Researcher: The site on ThiS, a sulfur carrier protein from Lachnospiraceae, mixes greasy side chains with charged ones and exposed backbone. An antibody Fv has to cover that surface while compensating the polar groups for the water they lose.

The target sequence is: MVTVNGKYLDVAGQNLAAFLEESGYKPVRIVVEINEEIIPRETYADITFNDGDCVEVVSFMGGGAL

The starting Fv is: VH: QVQLVQSGAEVKKPGSSVKVSCKASGYTLNDKPLEWVRQAPGQGLEWMGIILPIYGLTDYNQRFKGRVTITADESTSTAYMELSSLRSEDTAVYYCARRAGFRSRYLDLWGQGTLVTVSS VL: DIVMTQTPLSLSVTPGQPASISCRSSQSLENSNGYNYLHWYLQKPGQSPQLLIYEASKRASGVPDRFSGSGSGTDFTLKISRVEAEDVGVYYCMQSFTSTRTFGQGTKLEIK

Predicted structure:
């Protein structure tokens, strides 16, 4: 199981870039953090979710948090 | 040996600017947010702003709007805080501090501080 | 901005005795999942602040168990069960519920 934004999803073994596309995220509008480390956008296609990963997908367009 | 190492003390005249550097070692600068906090002599802590170094995304305390600029350079593992139009009340120790994560909103690593003195 | 109010501003404590510091916020720091965005820092003389307690009650790595945090919403407490000489310094609460972080005024702890 993988946690995404606090929610358990059965996505272990899936590609990060594919997951983001299927979920409707636009890479230029987000920042992805896995296990408290920010993931560079150019590496999304190279990353596979591992069981137990804690993932945060945060939108930073025009008045976001942080 | 994870650490944030800041540039040395500076003496500045009113109306000038100061740029303080903060070099990360033992971790990748782009992996975590970095915040800036200052402390006037004998006073408490005042938050100045935050950067996400990977994309240069910033947010500032409105008390400093227009005078503070935070930047980062991954190639040198160094972040910068520039404060312009200096006044005597800007005399303070300036800290950089690492934020643990997006959900973990606490500062888990602090630089040693940089004294900036604004005096004629 | 969220106003953080610490009491007392100064403590003088005999070694081995307990100490208690209060932090009150002008609005709730608790999110919908029950997390409290309230953190405690210690600044020892001549040093940078260091994290003691995060998320109201969790001890940072290496922090002795004589330090504990409690509270929720708007009222938070830091306790030191038995004060030691190395506990001298200024204690700050900080909220990170809003984008502009704010600190309490600080509580100076001295040995009597």
């Amino acid at each position: 199981m993988v946690t995404v934004n606090g929610k358990y999803l059965d996505v272990a073994g899936q590609n990060l870039a594919a997951f983001l596309e299927e979920s409707g995220y636009k890479p230029v509008r987000i920042v992805v953090e896995i296990n408290e480390e920010i993931i560079p956008r150019e590496t999304y296609a190279d990353i596979t979710f591992n069981d137990g990963d804690c993932v945060e997908v945060v939108s930073f367009m025009g008045g976001g948090a942080l | 040996q994870v650490q944030l190492v800041q540039s040395g003390a500076e003496v500045k005249k009113p109306g000038s600017s100061v740029k303080v550097s903060c070099k990360a070692s033992g971790y990748t600068l782009n992996d975590k947010p970095l915040e800036w906090v200052r402390q006037a002599p004998g006073q408490g802590l005042e938050w100045m702003g935050i950067i996400l170094p990977i994309y240069g995304l910033t947010d500032y305390n409105q008390r400093f709007k227009g005078r503070v600029t935070i930047t980062a350079d991954e190639s040198t593992s160094t972040a910068y805080m520039e404060l312009s139009s200096l006044r005597s009340e800007d005399t303070a120790v300036y800290y950089c501090a690492r934020r643990a994560g997006f959900r973990s909103r606490y500062l888990d690593l602090w630089g040693q501080g940089t004294l900036v003195t604004v005096s004629s | 901005d969220i106003v953080m109010t610490q009491t007392p501003l100064s403590l003088s404590v005999t070694p081995g005795q307990p100490a208690s510091i209060s932090c009150r916020s002008s609005q709730s720091l608790e999110n919908s999942n029950g997390y409290n965005y309230l953190h405690w820092y210690l600044q020892k003389p001549g040093q940078s602040p260091q994290l003691l307690i995060y998320e109201a009650s969790k001890r940072a790595s290496g922090v002795p168990d004589r330090f504990s945090g409690s509270g929720s919403g708007t009222d938070f407490t830091l306790k030191i069960s038995r004060v030691e000489a190395e506990d001298v310094g200024v204690y700050y609460c900080m909220q990170s519920f809003t984008s502009t972080r704010t600190f309490g005024q600080g509580t100076k702890l001295e040995i009597k």

Modeller: Every structure and binding outcome here is a computed estimate, and none has been measured. I call the antibody's residues heavy or light, numbered sequentially along each chain rather than by an antibody scheme. Each variant is compared with the parent sequence, the best design up to that point.

Researcher: Heavy I54, in CDR-H2, rests against target I38 and P40. Does I to F at position 54 make for a weaker predicted binder?

Modeller: Yes, a far weaker one in the prediction, so I54 stays. The variant has no reliable pose from which to read contacts, but the aromatic ring may be too bulky for the space isoleucine fills.

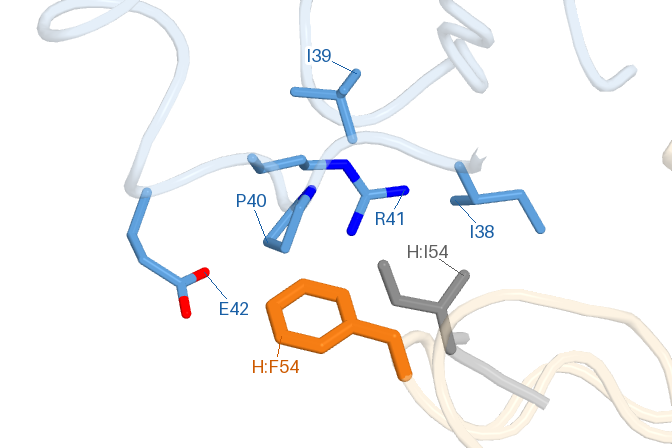
Heavy I to F at position 54 near target I38, P40 and R41, with the old side chain gray, the new one orange and target residues blue. In every panel, a dashed line is a polar contact in that particular model; the description keeps to bonds found in a majority of the models.

Researcher: Its neighbour, heavy Y55, lies against target V31 and R41 and hydrogen bonds to the R41 backbone. Briefly, Y to E at position 55 and predicted binding?

Modeller: Impairs it greatly, and the parent sequence stands. The new contacts are uncertain. Glutamate might seem a partner for arginine, but it probably cannot replace the ring's packing and the hydroxyl's hydrogen bond.

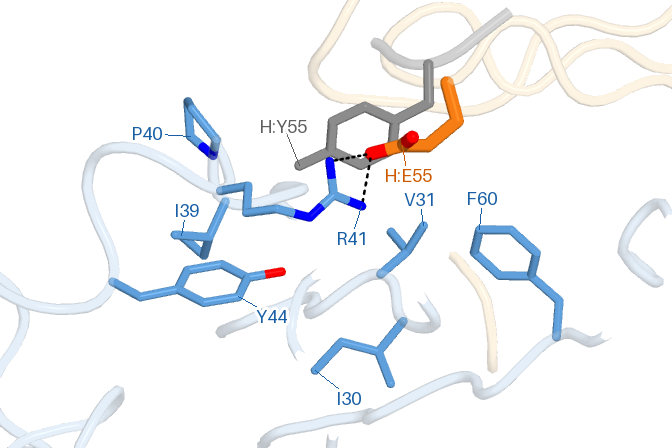
Heavy Y to E at position 55, with target V31, R41 and F60.

Researcher: Heavy K32, in CDR-H1, hydrogen bonds to the backbone of target E36. Were the binder to carry K to Y at position 32, how would it fare?

Modeller: Likely worse than the parent sequence, which keeps K32. No dependable pose emerges, though a flexible, positive side chain plausibly suits this acidic loop better than a rigid ring.

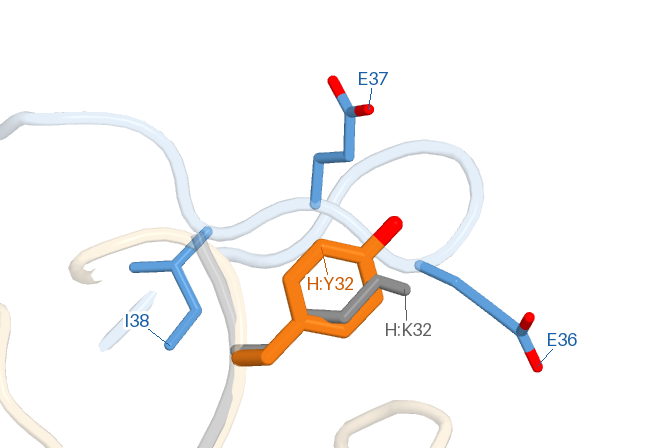
Heavy K to Y at position 32, laid onto the parent's pose beside target E36, E37 and I38.

Researcher: Heavy P33 grazes target I38, and heavy R103, in CDR-H3, leans on target E56. Do P to F at position 33 and R to N at position 103 together weaken predicted binding?

Modeller: Yes, the pair is predicted to be weaker, and neither is kept. With the pose unresolved and both positions changed at once, I cannot assign the loss to either mutation.

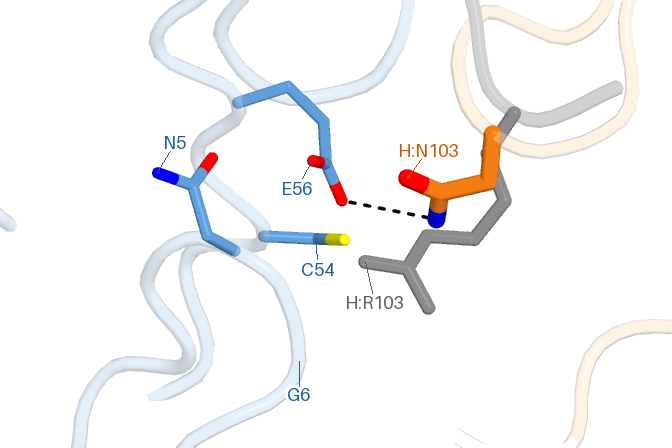
Heavy R to N at position 103, with target N5, G6, C54 and E56.

Researcher: Back to heavy Y55 and its hold on target V31 and R41. What does Y to D at position 55 do to modelled binding?

Modeller: Impairs it severely, so tyrosine remains. There is no trustworthy pose, but both acidic replacements fare badly, which suggests that this spot favors a large, uncharged ring over a carboxylate.

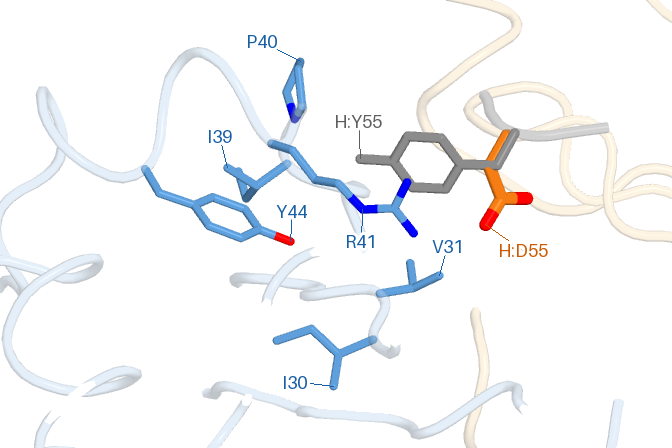
Heavy Y to D at position 55, laid onto the parent's pose near target V31, P40 and R41.

Researcher: Suppose heavy R103, which meets target E56, changes alone. How would R to Y at position 103 fare?

Modeller: Likely far worse than the parent sequence, so R103 stays. The placement is uncertain, but losing a positive charge beside a glutamate is a plausible cost, and one the asparagine variant shares.

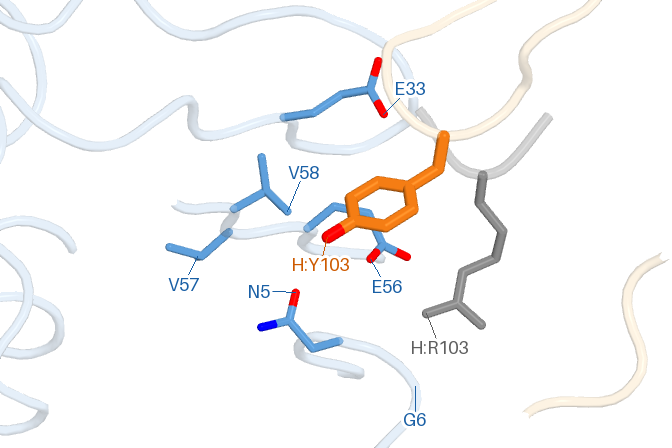
Heavy R to Y at position 103, with target N5, E33, E56 and V58.

Researcher: Heavy D31 sits near target E37 and makes a backbone-to-backbone hydrogen bond with target I38. Can you tell me whether D to S at position 31 weakens predicted binding?

Modeller: Not weaker; predicted stronger, in fact, and this becomes the parent sequence. Serine keeps the backbone bond, so the gain probably comes from removing repulsion between neighbouring negative charges.

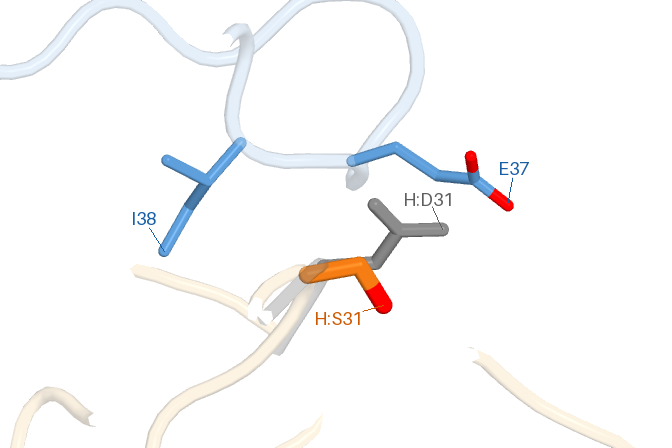
Heavy D to S at position 31, with target E37 and I38.

Researcher: Heavy L52 now contacts target I38, while light S99, in CDR-L3, just brushes target A65. In short, heavy L to S at position 52 plus light S to Y at position 99, and predicted binding?

Modeller: The pair impairs it and is dropped. Heavy S52 meets target F60 and light Y99 lies against target A65, but the pose shifts. Heavy L57 reaches target R29 and I30, while heavy S31 and K32 lose their hydrogen bonds and heavy I50 leaves target L66. Those losses may outweigh the gains, and either mutation could be responsible.

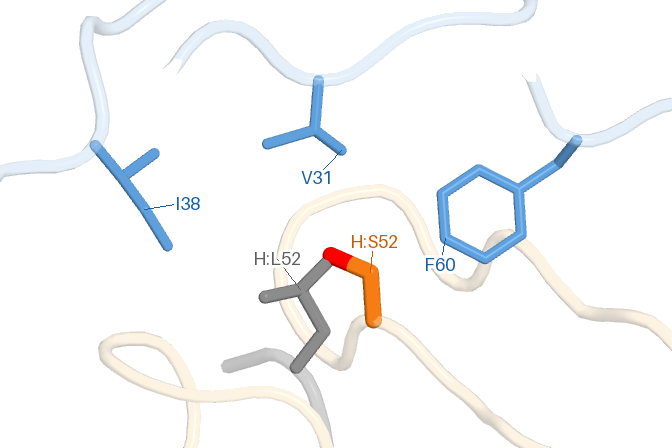
Heavy L to S at position 52, with target V31, I38 and F60.

Researcher: Heavy I50 sits against target L66. With I to P at position 50, how would the binder compare?

Modeller: Likely on par with the parent sequence, which is retained. Proline still touches target L66, as heavy D59 now does, while heavy Y55 loses target V31. A compact nonpolar residue seems sufficient here.

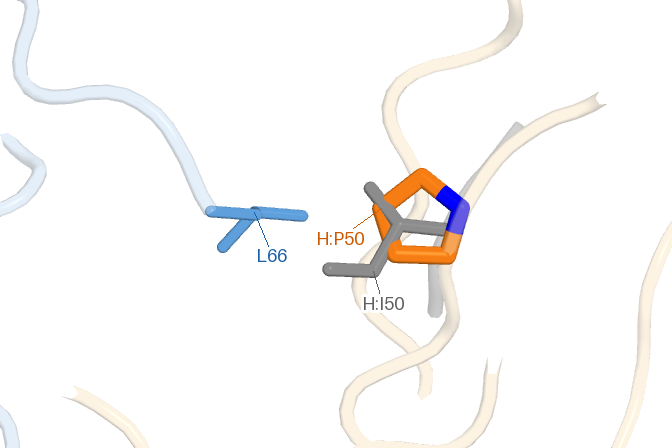
Heavy I to P at position 50, with target L66.

Researcher: Heavy I54 covers target I38 and P40, and heavy L57 touches target F60. Would I to L at position 54 with L to I at position 57 be predicted to bind more weakly?

Modeller: Not weaker, just about equivalent in the prediction, and neither is adopted. Heavy L54 keeps only target P40, heavy P33 picks up target I38, and heavy I57 stays on target F60. Preserving size and greasiness probably makes these swaps tolerable.

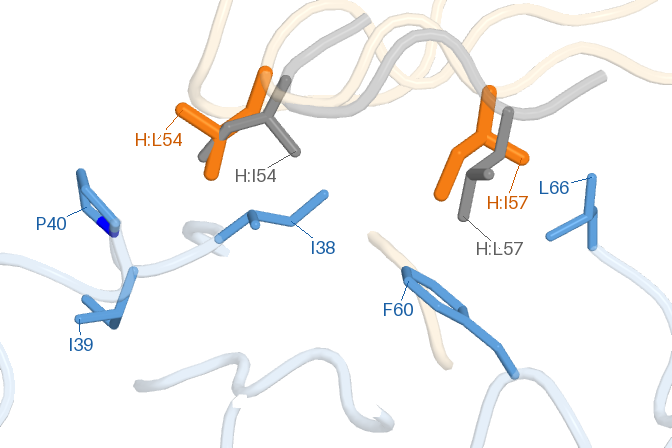
Heavy I to L at position 54 and L to I at position 57, with target I38, P40 and F60.

Researcher: Heavy G101, in CDR-H3, scarcely reaches target E33. Briefly, G to L at position 101 and computed binding?

Modeller: Improves it, so L101 enters the parent sequence. Leucine settles against target E36. Heavy P33 gains contact with target I38 and heavy F102 with target L66, while heavy R103 trades target E56 for a hydrogen bond to target N5. The added packing may outweigh heavy S104 losing its bond to target E36 and heavy Y55 leaving target V31.

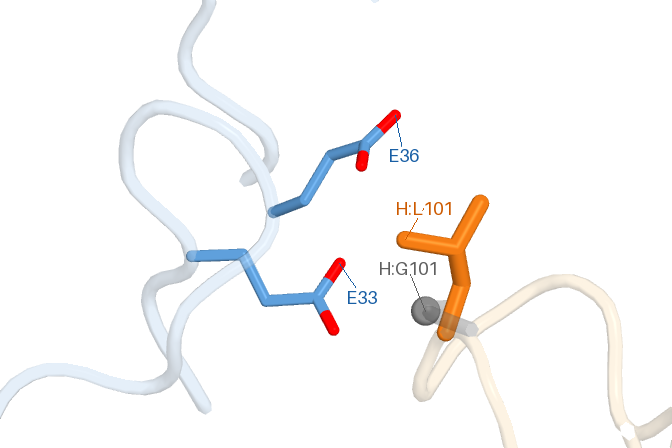
Heavy G to L at position 101, with target E33 and E36.

Researcher: Heavy Y106 has no consistent contact with the target. Were the binder to carry Y to R at position 106, how would it do?

Modeller: Likely far worse, so the parent sequence holds. Arginine finds no steady partner either. Heavy R103 returns to target E56 and loses target N5 and V58, and heavy S31 loses contact with target E37. The effect looks indirect, perhaps through the shape of CDR-H3.

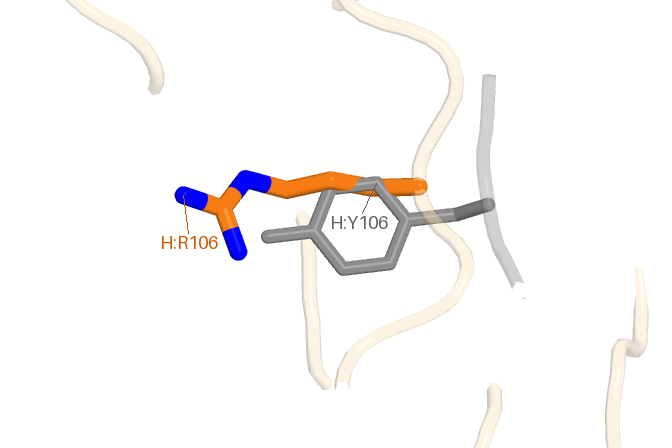
Heavy Y to R at position 106, with no target residue close enough to draw.

Researcher: Heavy I50 touches target L66, and heavy L101 touches target E36. Do I to Y at position 50 and L to W at position 101 give a weaker predicted binder?

Modeller: Yes, much weaker as modelled, and both are discarded. Tyrosine keeps target L66 and tryptophan spans target E36, C54 and E56, yet heavy R103 loses target N5 and V58. The added bulk may displace neighbours, though neither ring can be blamed alone.

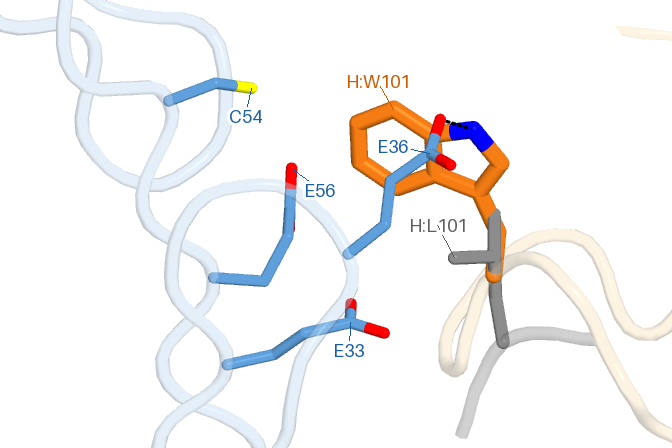
Heavy L to W at position 101, with target E33, E36, C54 and E56.

Researcher: Heavy L57 rests on target F60. What does L to I at position 57 alone do to predicted binding?

Modeller: It has no appreciable effect, so L57 stays. Isoleucine holds target F60 and also reaches target L66, suggesting that either branched side chain serves this greasy patch.

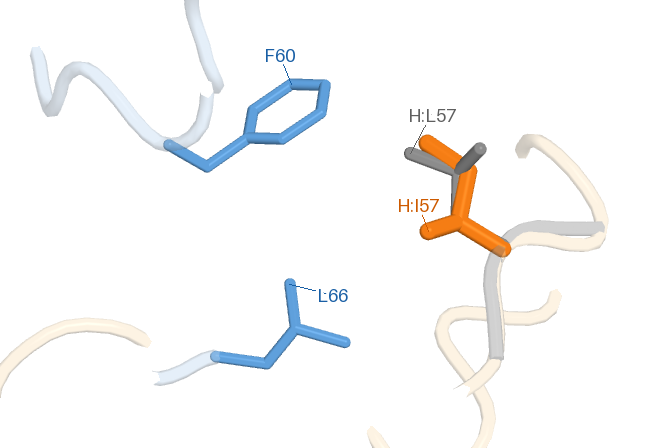
Heavy L to I at position 57, with target F60 and L66.

Researcher: Heavy P33 lies against target I38, and heavy L101 against target E36. How would the binder fare with P to A at position 33 and L to G at position 101?

Modeller: Likely far better, and both mutations are carried forward. Alanine only skims target I38, and glycine skims target E33 and E36. Heavy L52, however, now nestles against target V31, I38 and L66. Heavy S31 loses target E37, heavy F102 loses target V31, and heavy R99 loses its bond to the target L66 backbone.

Restoring glycine leaves this variant differing from the earlier S31 parent sequence only at heavy position 33, which points to alanine. Removing proline may let the neighbouring loops seat better.

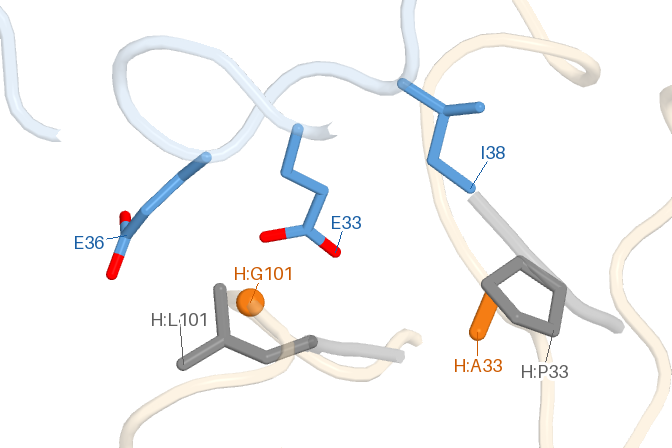
Heavy P to A at position 33 and L to G at position 101, with target E33, E36 and I38.

Researcher: In this parent sequence, heavy Y106 lightly touches target E36. Does Y to R at position 106 weaken predicted binding here?

Modeller: Not weaker, just equivalent by prediction, so Y106 remains. Arginine forms a salt bridge with target E36, perhaps only repaying the cost of shedding water. The same mutation is very costly alongside heavy P33 and L101, so its effect appears to depend on its surroundings.

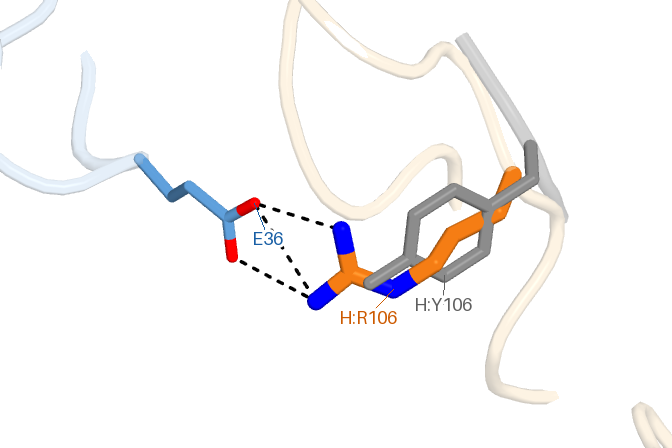
Heavy Y to R at position 106, with target E36.

Researcher: Heavy K32 still hydrogen bonds to the target E36 backbone. Briefly, K to I at position 32 and expected binding?

Modeller: Impairs it sharply, and lysine stays. Isoleucine makes only glancing contact with target E36 and I38. Heavy R99 and F102 gain some packing, while light S99 loses target A65. Isoleucine's side chain cannot donate a hydrogen bond, and since tyrosine also falls short, lysine's charge and reach probably matter too.

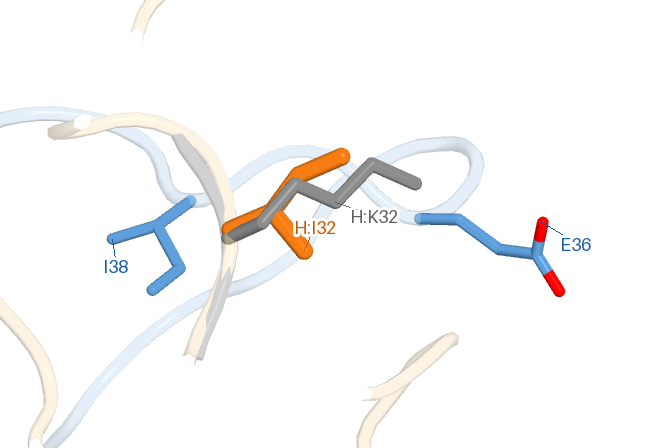
Heavy K to I at position 32, with target E36 and I38.

Researcher: Which design ranks best overall?

Modeller: The one with heavy D to S at position 31 and heavy P to A at position 33. It is predicted to bind far better than the start, with a confidently modelled interface.

Its sequence is: VH: QVQLVQSGAEVKKPGSSVKVSCKASGYTLNSKALEWVRQAPGQGLEWMGIILPIYGLTDYNQRFKGRVTITADESTSTAYMELSSLRSEDTAVYYCARRAGFRSRYLDLWGQGTLVTVSS VL: DIVMTQTPLSLSVTPGQPASISCRSSQSLENSNGYNYLHWYLQKPGQSPQLLIYEASKRASGVPDRFSGSGSGTDFTLKISRVEAEDVGVYYCMQSFTSTRTFGQGTKLEIK

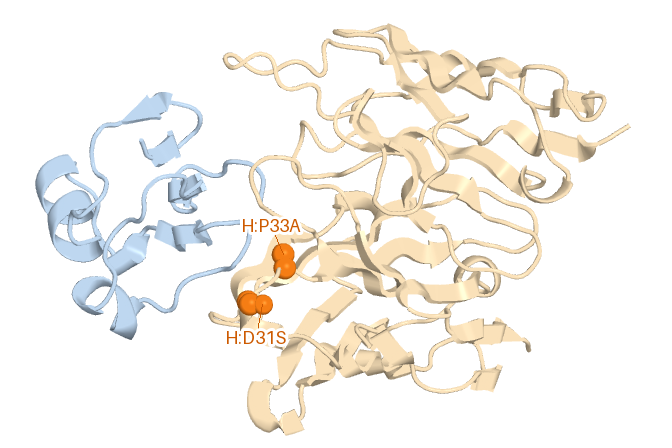
The whole final complex, with the target pale blue, the binder pale orange and side chains that differ from the start as orange spheres.

Researcher: What does this target want from a binder?

Modeller: The predictions favor a nonpolar CDR-H2 over target V31, I38, P40, F60 and L66. That means moderately sized aliphatic residues at heavy positions 50, 52, 54 and 57, plus heavy Y55 to bond with the target R41 backbone. Beside the acidic loop, they favor neutral serine at heavy 31, lysine at heavy 32 and alanine at heavy 33, paired with glycine at heavy 101.

In the best model, heavy R99 forms a salt bridge with target E33, heavy F102 covers target E56, V58 and L66, and heavy R103 lies against target E56. Light N33 and R101 bond to the target backbone at N5 and L66, respectively. Of these binder positions, only heavy 103 is probed by a variant.

The predictions argue against acids at heavy 31 or 55, phenylalanine at heavy 54, and giving up the positive side chains at heavy 32 or 103. They also favor judging each mutation in its own parent sequence, since an added contact, even a salt bridge, need not improve the design.